# Substitutions in a minibinder against a Tribonema minus ankyrin repeat protein

The target was an ankyrin repeat domain-containing protein from Tribonema minus, or possibly one domain of it. All structures and binding effects described here were computed, and none is an experimental finding.

Target sequence: MGTAVRNGSVQELLRLVEEEGRTLSACNKFGESLAHLACRKGSADVVATILRHGGSLTRCDDLGRVPAHDTCWESRPRWDIVQLHLEADAALLLTRDARGWTPLRYVKRANWAAWRAFLDAVKDRYWPARGGDGTCDCT

Starting design: MPSSLTADELLRFFQRLRRGSGSVRLSSPNGSLSFRPLASPDMSEEEFEWLLQIEFFIHWRAIQVVFGLSDEELRRLMEEALERLRQ

Modelled complex:
């Protein structure tokens, strides 16, 4: 399964699910799921396939990292994968790992300007004001 | 026409976030926002500014409601406070 994820082979992943009765929810001995690997090395199509077949963006590994940590750590932003996290739950970009670091803290400095522009463009979709009563607790 | 929030007040709030180890509150008569600790001992000033800008994009509309600010007013306050923070 890891090889199919690295190669971006949606058809091989679907073959393993359908023909061999496997689920895509498995983790390695470090708690890393196929979703972690796909967010690090795969494509949005592979990530979406994993999610449809039992994978999750909310599982953390033994270091407290969710797949969003891997997406943000990558040197080239993959906005299609970033949007998969935001559509699932925008709070995933704020999940602290065992160091207390969010996925967004792992974003390399070279990518900060592009990430600022992206987040500013989408903030109303994912972080609207709550009803307008003016009270908010942003823990 | 601006709300109760000034660039000096916002700068002081940024400085509390930089130094604090607990949640920091930003308040007006219309409500309040509580921000999680951002700073850590190993964080560079550039990293702090990066995460600070992110927290403000996340809370942008809530801050506008609490302080009665337009997009332009809040953007101007943010830019001014960040410029002063760098000095």
């Amino acid at each position: 399964m890891g090889t199919a994820v690295r190669n971006g082979s949606v058809q091989e992943l679907l073959r393993l699910v359908e023909e061999e009765g496997r689920t895509l929810s498995a983790c390695n001995k470090f708690g890393e799921s196929l979703a972690h690997l796909a967010c690090r090395k795969g494509s949005a199509d592979v990530v979406a396939t994993i999610l449809r077949h039992g994978g999750s963006l909310t599982r953390c590994d033994d270091l407290g990292r969710v797949p969003a940590h891997d997406t943000c750590w990558e040197s080239r932003p993959r906005w299609d994968i970033v949007q998969l996290h935001l559509e699932a739950d925008a709070a995933l970009l704020l999940t602290r790992d065992a160091r207390g670091w969010t996925p967004l803290r792992y974003v390399k400095r070279a990518n900060w300007a592009a990430w600022r522009a992206f987040l500013d463009a989408v903030k109303d979709r994912y972080w609207p004001a709550r009803g307008g009563d003016g009270t908010c607790d942003c823990t | 026409m601006p709300s109760s929030l000034t660039a000096d007040e916002l700068l002081r709030f940024f400085q509390r976030l930089r130094r604090g180890s607990g949640s920091v509150r930003l308040s007006s008569p219309n409500g309040s926002l509580s921000f999680r600790p951002l700073a850590s001992p190993d964080m560079s000033e550039e990293e702090f500014e990066w995460l600070l800008q992110i927290e403000f994009f996340i809370h942008w509309r809530a801050i506008q409601v609490v302080f009665g600010l337009s997009d332009e007013e809040l953007r101007r306050l943010m830019e001014e406070a960040l410029e002063r923070l760098r000095q």

The 87-residue binder lay against the target mainly through its second helix, where Trp50, Ile54, Phe57 and Ile58 met a surface that included target Leu94, Val107, Trp115, Leu119 and Trp127. The preceding binder loop ran past target Arg96 and Arg105, and the binder's second strand paired with the target's C-terminal tail. Each variant was made from the current lead, the best design up to that point, and compared with it.

## R36Y/A62E

Binder Arg36, in the loop, hydrogen-bonded to the backbone of target Leu94 and lay against the like-charged Arg96. Binder Ala62, in helix 2, touched target Cys136. Carrying R36Y/A62E, the binder formed a weaker predicted interaction than the starting design.

The tyrosine only grazed target Arg96, the glutamate rested on Ala129, and the binder's strand lost its hold on Cys136. Either substitution could have been responsible.

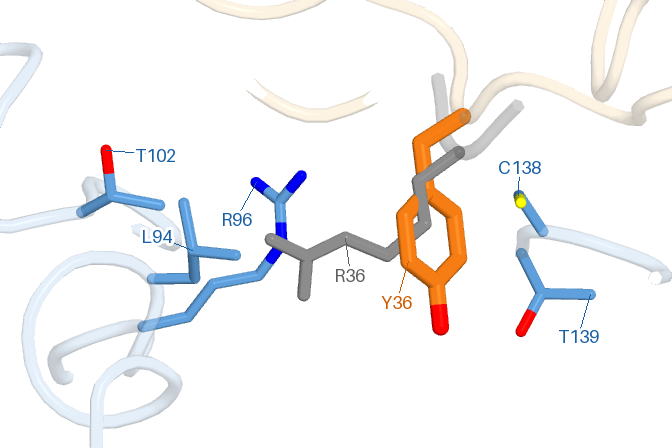
R36Y is shown with target Leu94, Arg96 and Thr102, with the old side chain gray, the new one orange and target residues blue. Here and below, any dashes link polar atoms that lie close in one sampled model; the text follows the consensus of the predictions, so the two can differ.

## G31A/Q53E

Binder Gly31, in strand 2, brushed target Gly134 and Thr135, while Gln53, in helix 2, brushed target Arg116. According to the model, G31A/Q53E probably left recognition of the target intact.

The alanine made no lasting contact, and the glutamate formed a salt bridge with target Arg116. Exposed charge pairs often repay little more than the cost of shedding water, which may explain why the pair was not kept.

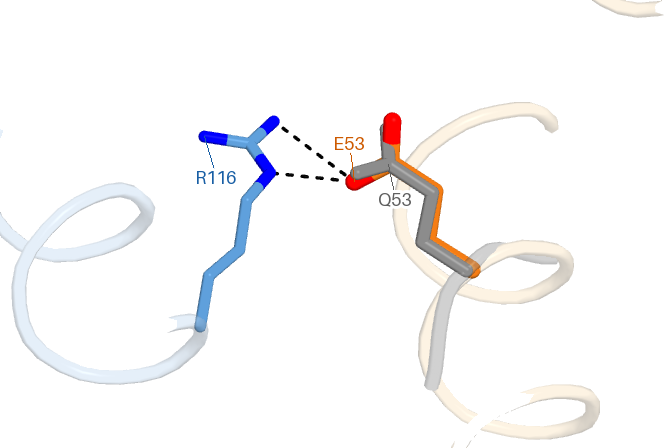
Q53E is shown with target Arg116.

## S34T/R36F

Binder Ser34, in strand 2, skimmed the target's tail from Cys136 to Thr139. It was replaced together with Arg36, the partner of target Leu94 and Arg96. The computed effect of S34T/R36F on binding was unfavorable.

The threonine found no steady partner, the phenylalanine hardly reached target Arg96, and binder Pro37 lost its backbone hydrogen bond to that arginine. A ring at position 36 may have disturbed the loop, though it was not tested alone.

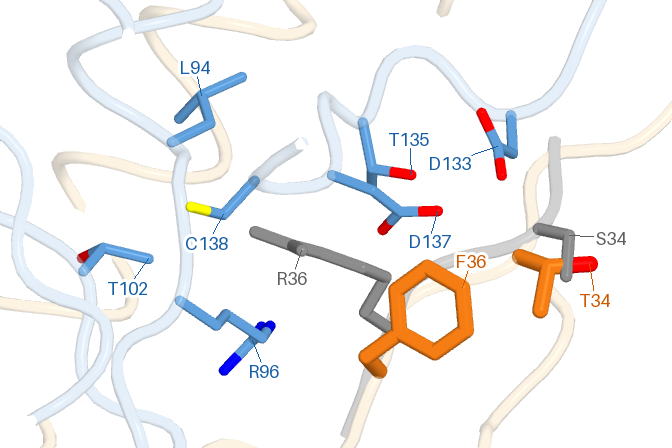
R36F and S34T are shown with target residues including Leu94, Arg96, Asp137 and Cys138.

## S32N/L51T

Binder Ser32 paired through its backbone with target Gly134 and Cys136, and Leu51, in helix 2, leaned on target Arg105. After S32N/L51T, the binder was predicted to hold the target more loosely than the current lead did.

The asparagine kept only a faint contact with target Cys136, and the threonine scarcely reached Arg105. Threonine is shorter than leucine and less suited to helices, but its effect could not be separated from the lost strand pairing.

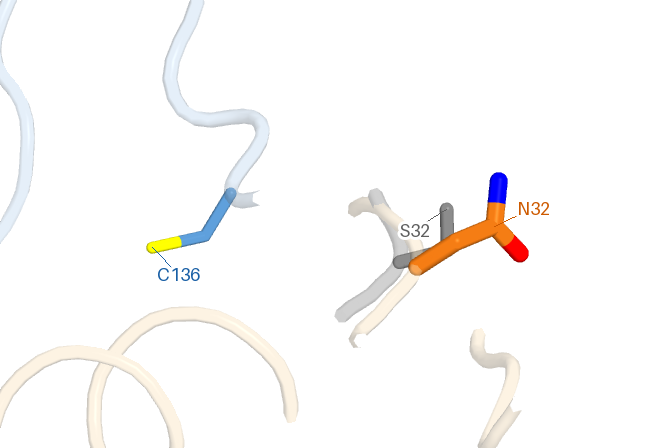
S32N is shown with target Cys136.

## F35Q/I54F

Binder Phe35, in strand 2, lightly touched target Cys138, and Ile54, in the middle of helix 2, sat against target Leu119. With F35Q/I54F, the modelled interaction was far weaker than that of the current lead.

Phe54 reached target Leu94, Leu104, Leu119 and Trp127, but the whole binder shifted. Its strand left target Cys136 and made new contacts at Cys27 and Cys60, with Gln35 grazing Gly64. The larger ring may have pushed the helix aside, or losing Phe35 may have loosened the binder's own fold.

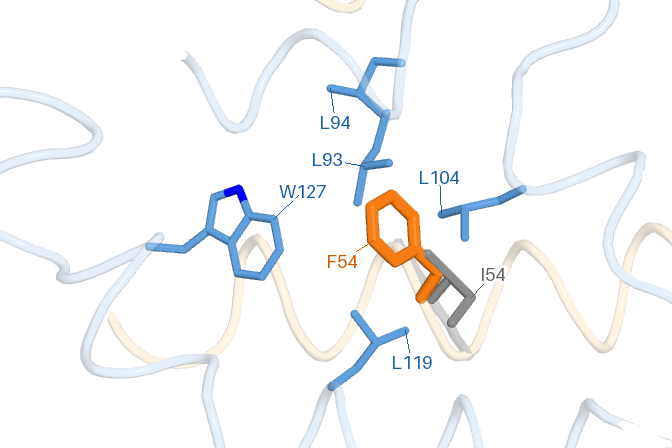
I54F is shown with target Leu93, Leu94, Leu104, Leu119 and Trp127.

## S32T

Binder Ser32, the backbone partner of target Gly134 and Cys136, was next changed alone. The model suggested that S32T probably preserved recognition of the target.

The threonine paired with the backbone of target Thr139 instead. The tail apparently could be held in more than one way, with no clear advantage, and the lead stayed unchanged.

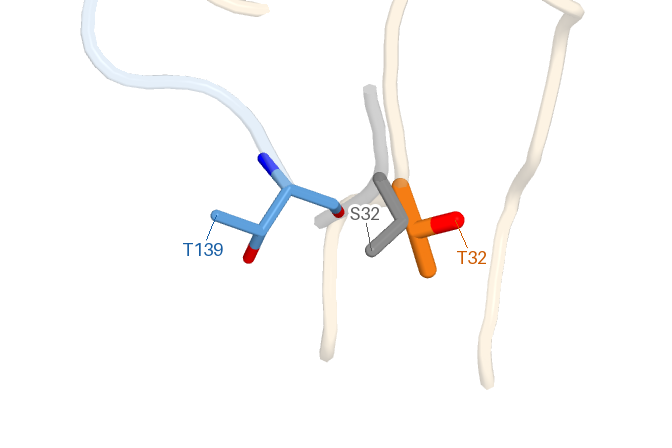
S32T is shown with target Thr139.

## M43W

Binder Met43, in the loop before helix 2, lay along target Arg105. M43W had an unfavorable effect on predicted binding.

The tryptophan still touched target Arg105, but binder Ser40 lost its hydrogen bond to that residue. A flexible methionine probably fitted around the arginine more easily than a broad, rigid indole.

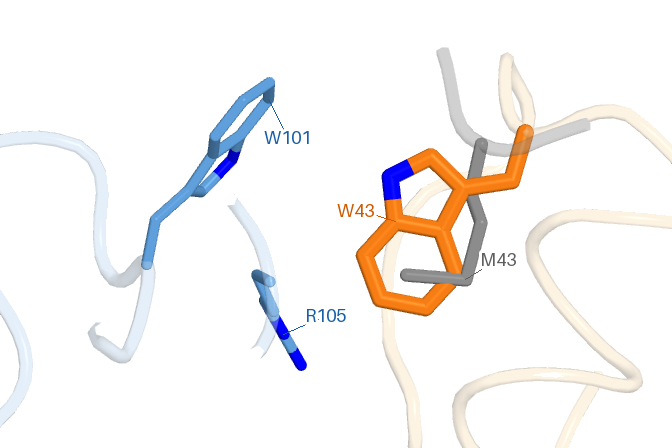
M43W is shown with target Trp101 and Arg105.

## S34Q

Binder Ser34 had only glancing contacts with the target's tail. After S34Q, the binder was expected to hold the target about as tightly as the current lead.

The glutamine made no stable contact, and binder Ser32, Leu33 and His59 lost contacts with target Cys136 and Cys138. This suggested that the tail contributed little.

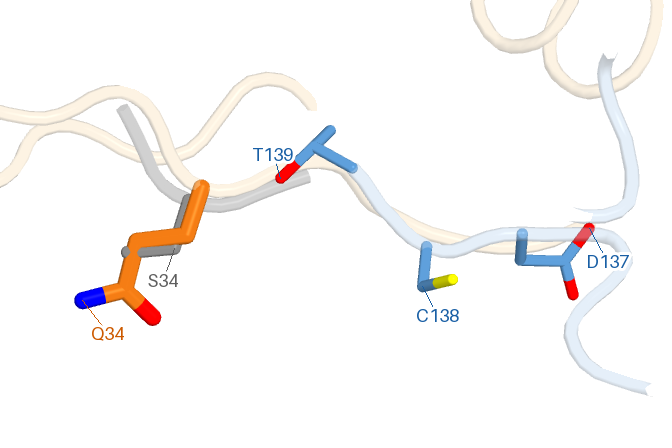
S34Q is shown with target Asp137, Cys138 and Thr139.

## R36A

Binder Arg36, which touched target Leu94, Arg96 and Thr139, was cut back to a methyl group. Carrying R36A, the binder formed a predicted interaction that matched the current lead's.

The alanine had no lasting target contact, so the arginine appeared dispensable, perhaps because repulsion from target Arg96 offset its hydrogen bond. The earlier aromatic variants therefore probably suffered from their bulk or their accompanying substitutions.

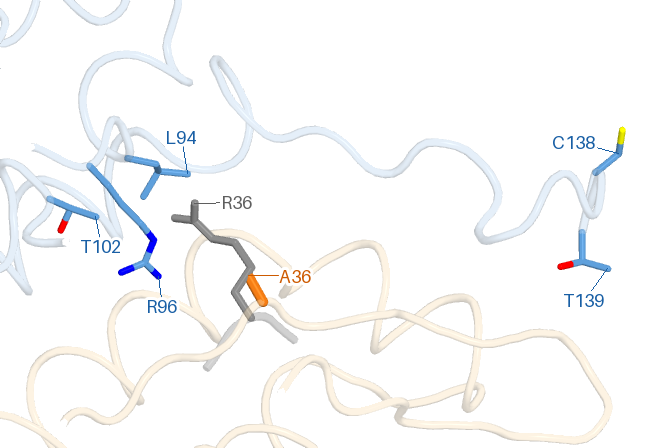
R36A is shown with target Leu94, Arg96 and Thr139.

## N30R/V65E

Binder Asn30, in a loop, brushed target Asp133 to Thr135, and Val65, in helix 2, brushed target Ala129 and Gly134. In the model, N30R/V65E probably made little difference to recognition.

The arginine only grazed target Asp133, while the glutamate hydrogen-bonded to the backbone of Gly131. A bond to this glycine-rich, presumably mobile stretch may have been worth little, and the lead was retained.

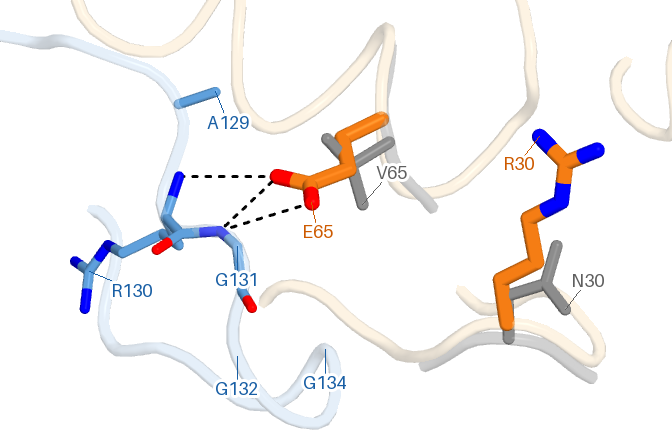
V65E and N30R are shown with target Ala129, Arg130, Gly131, Gly132 and Gly134.

## R61N

Binder Arg61, in helix 2, formed a salt bridge with target Asp124 and touched Ala129, but also sat near the positive Lys123. The computed effect of R61N was favorable for binding, and this variant became the current lead.

The asparagine hydrogen-bonded to target Asp124 and the backbone of Trp127 while still touching Ala129. A short, neutral amide probably suited this site of mixed charge because it kept polar contacts without repelling Lys123. Farther along the helix, binder Glu47 gained a salt bridge with target Arg105, Leu51 reached Leu104, and Gln53 settled against Arg116.

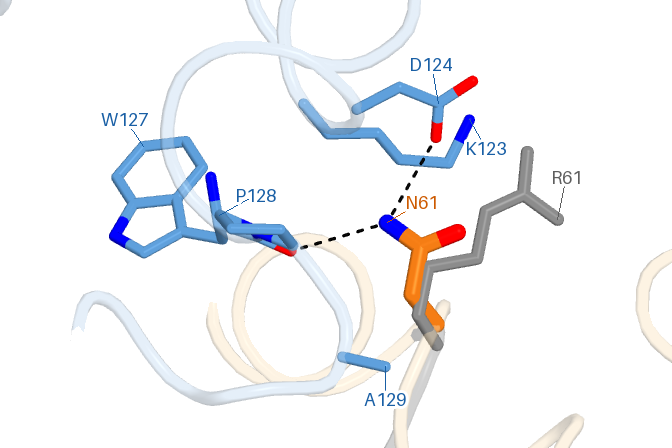
R61N is shown with target Lys123, Asp124, Trp127, Pro128 and Ala129.

## P37L

Binder Pro37, in the loop, made a backbone hydrogen bond to target Arg96. After P37L, the binder's predicted hold was looser than that of the R61N lead.

The leucine only skimmed target Arg105, and binder Ser40, Asp42 and Met43 all lost their contacts with that arginine. Proline restricts the backbone, so it had probably kept the loop shaped to present those residues.

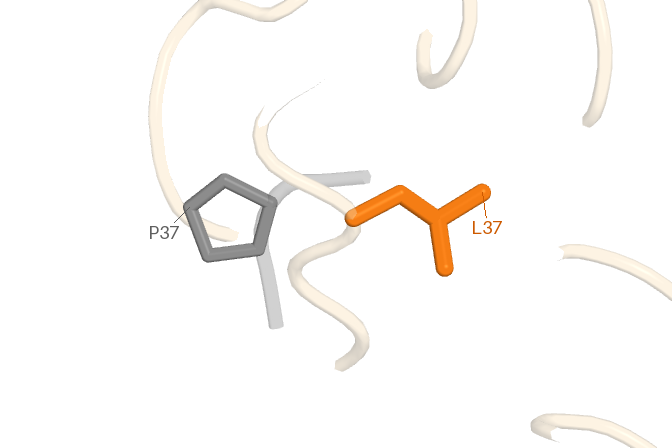
P37L is shown with the old binder laid onto the new pose and no target residue close enough to be drawn.

## F57W

Binder Phe57, in helix 2, nestled among target Arg116, Leu119, Asp120 and Lys123. With F57W, the computed interaction was far weaker than the current lead's.

The tryptophan kept these neighbors except Asp120, but binder Glu47, Leu51 and Gln53 lost the contacts gained with R61N. The larger ring may have prevented the helix from seating closely.

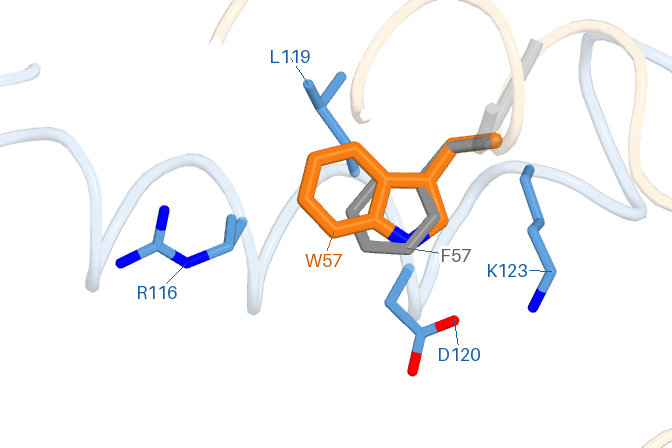
F57W is shown with target Arg116, Leu119, Asp120 and Lys123.

## L51N

In the current lead, binder Leu51 touched both target Leu104 and Arg105. The model indicated that L51N probably impaired recognition.

The asparagine touched only target Arg105, whose salt bridges with binder Asp42 and Glu47 disappeared. A small polar group was probably a poor substitute against Leu104 and the arginine's nonpolar stem.

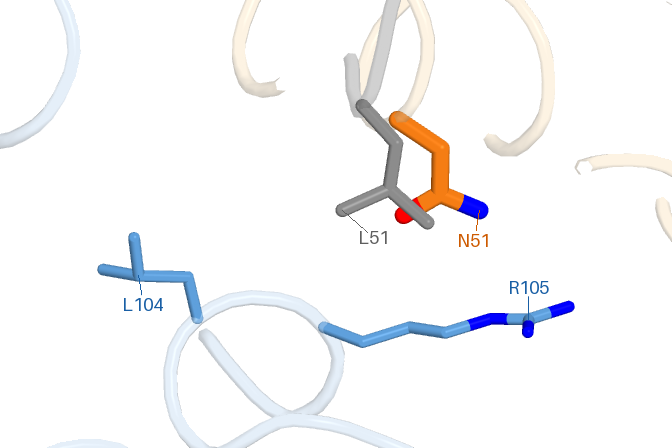
L51N is shown with target Leu104 and Arg105.

## L51F

The same binder leucine, set against target Leu104 and Arg105, was then exchanged for an aromatic residue. L51F was predicted to be unfavorable for binding.

The phenylalanine also missed target Leu104. Binder Met43 and Glu47 lost their contacts with Arg105, and Trp50 lost its hydrogen bond to the Leu104 backbone. Together with the threonine and asparagine variants, this suggested that the site needed leucine's shape as well as its hydrophobicity.

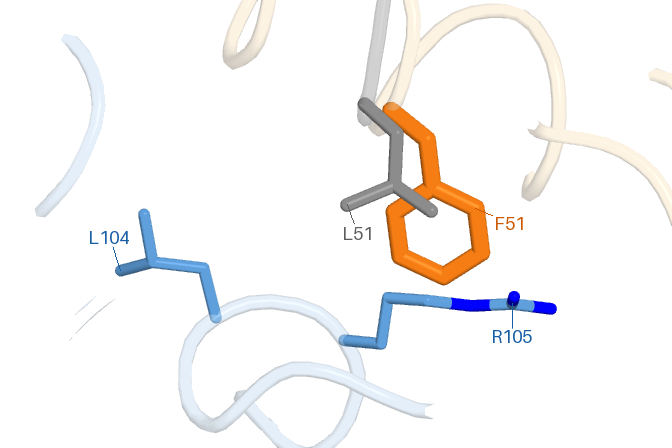
L51F is shown with target Leu104 and Arg105.

## W50F/I58F

Binder Trp50 lay among target Val107, Trp112, Trp115 and Arg116 and hydrogen-bonded to the Leu104 backbone. Ile58, two helical turns away, touched target Leu94 and Trp127. After W50F/I58F, the binder was predicted to hold the target more tightly, and both substitutions joined R61N in the lead.

Phe50 gave up the hydrogen bond but kept the other contacts, while Phe58 extended to target Leu104 as well as Leu94 and Trp127. The pair may have filled this hydrophobic surface more evenly, though neither substitution could be credited alone.

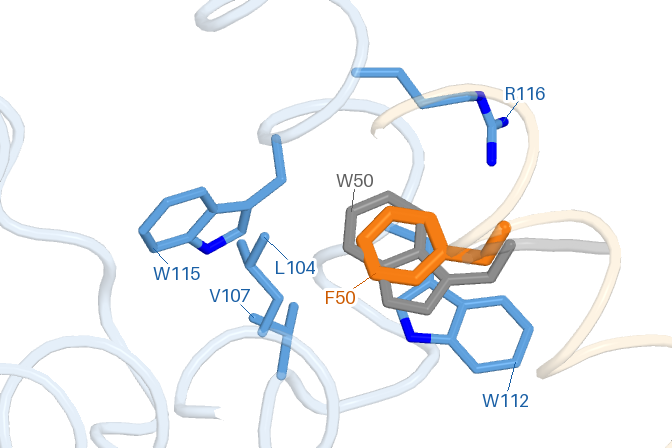
W50F is shown with target Leu104, Val107, Trp112, Trp115 and Arg116.

## D42E/Q53R

Binder Asp42, in the loop, formed a salt bridge with target Arg105, and Gln53 rested on target Arg116. Carrying D42E/Q53R, the binder had a far weaker predicted interaction than the current lead, and the pair was not kept.

The model could not place this variant reliably, so its contacts offered no explanation. An arginine beside target Arg116 might have been repelled, or the longer glutamate might have upset the loop.

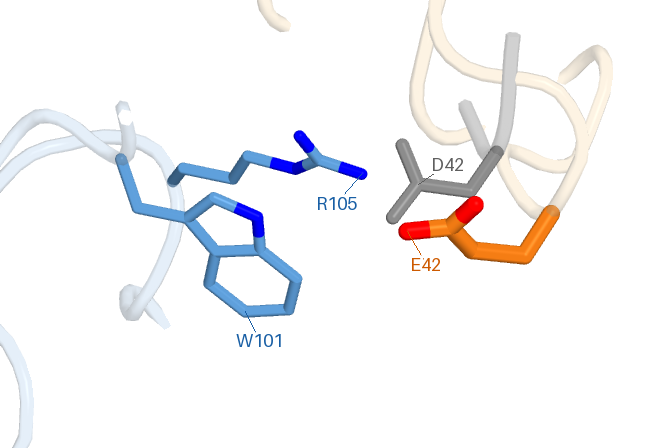
D42E is shown with target Trp101 and Arg105.

## The resulting design

The best design overall carried W50F/I58F/R61N. Its predicted binding was far better than that of the starting design, and its interface was modelled with confidence.

Final sequence: MPSSLTADELLRFFQRLRRGSGSVRLSSPNGSLSFRPLASPDMSEEEFEFLLQIEFFFHWNAIQVVFGLSDEELRRLMEEALERLRQ

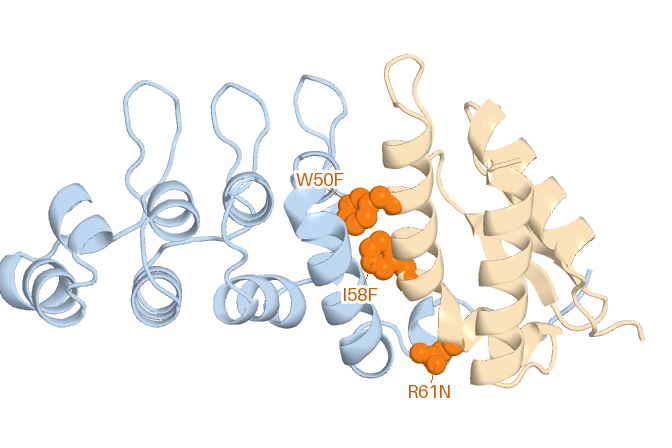
The whole final complex is shown with the target pale blue, the binder pale orange and the side chains that differ from the start as orange spheres.

## What the predictions favored for this target

Helix 2 carried the interface, and the predictions favored closely fitted hydrophobic side chains along it. These were phenylalanines at binder positions 50 and 58, tested as a pair, with leucine at 51 and phenylalanine at 57. Isoleucine remained at 54, against target Leu119. At 61, a short, neutral hydrogen-bonding residue suited target Asp124 and the Trp127 backbone beside Lys123.

Target Arg105 anchored the polar side, met by binder Ser40, Asp42, Met43 and Glu47, with Pro37 apparently shaping the loop. Binder Glu46 paired with target Arg109, and Arg75 with Asp120. Changing contacts with the target's tail brought no predicted gain.

The predictions argued against tryptophan at binder positions 43 or 57, asparagine or phenylalanine at 51, and leucine at 37. Rings at 36 or 54 and a positive charge at 53 were also suspect, although each was tested only alongside another substitution.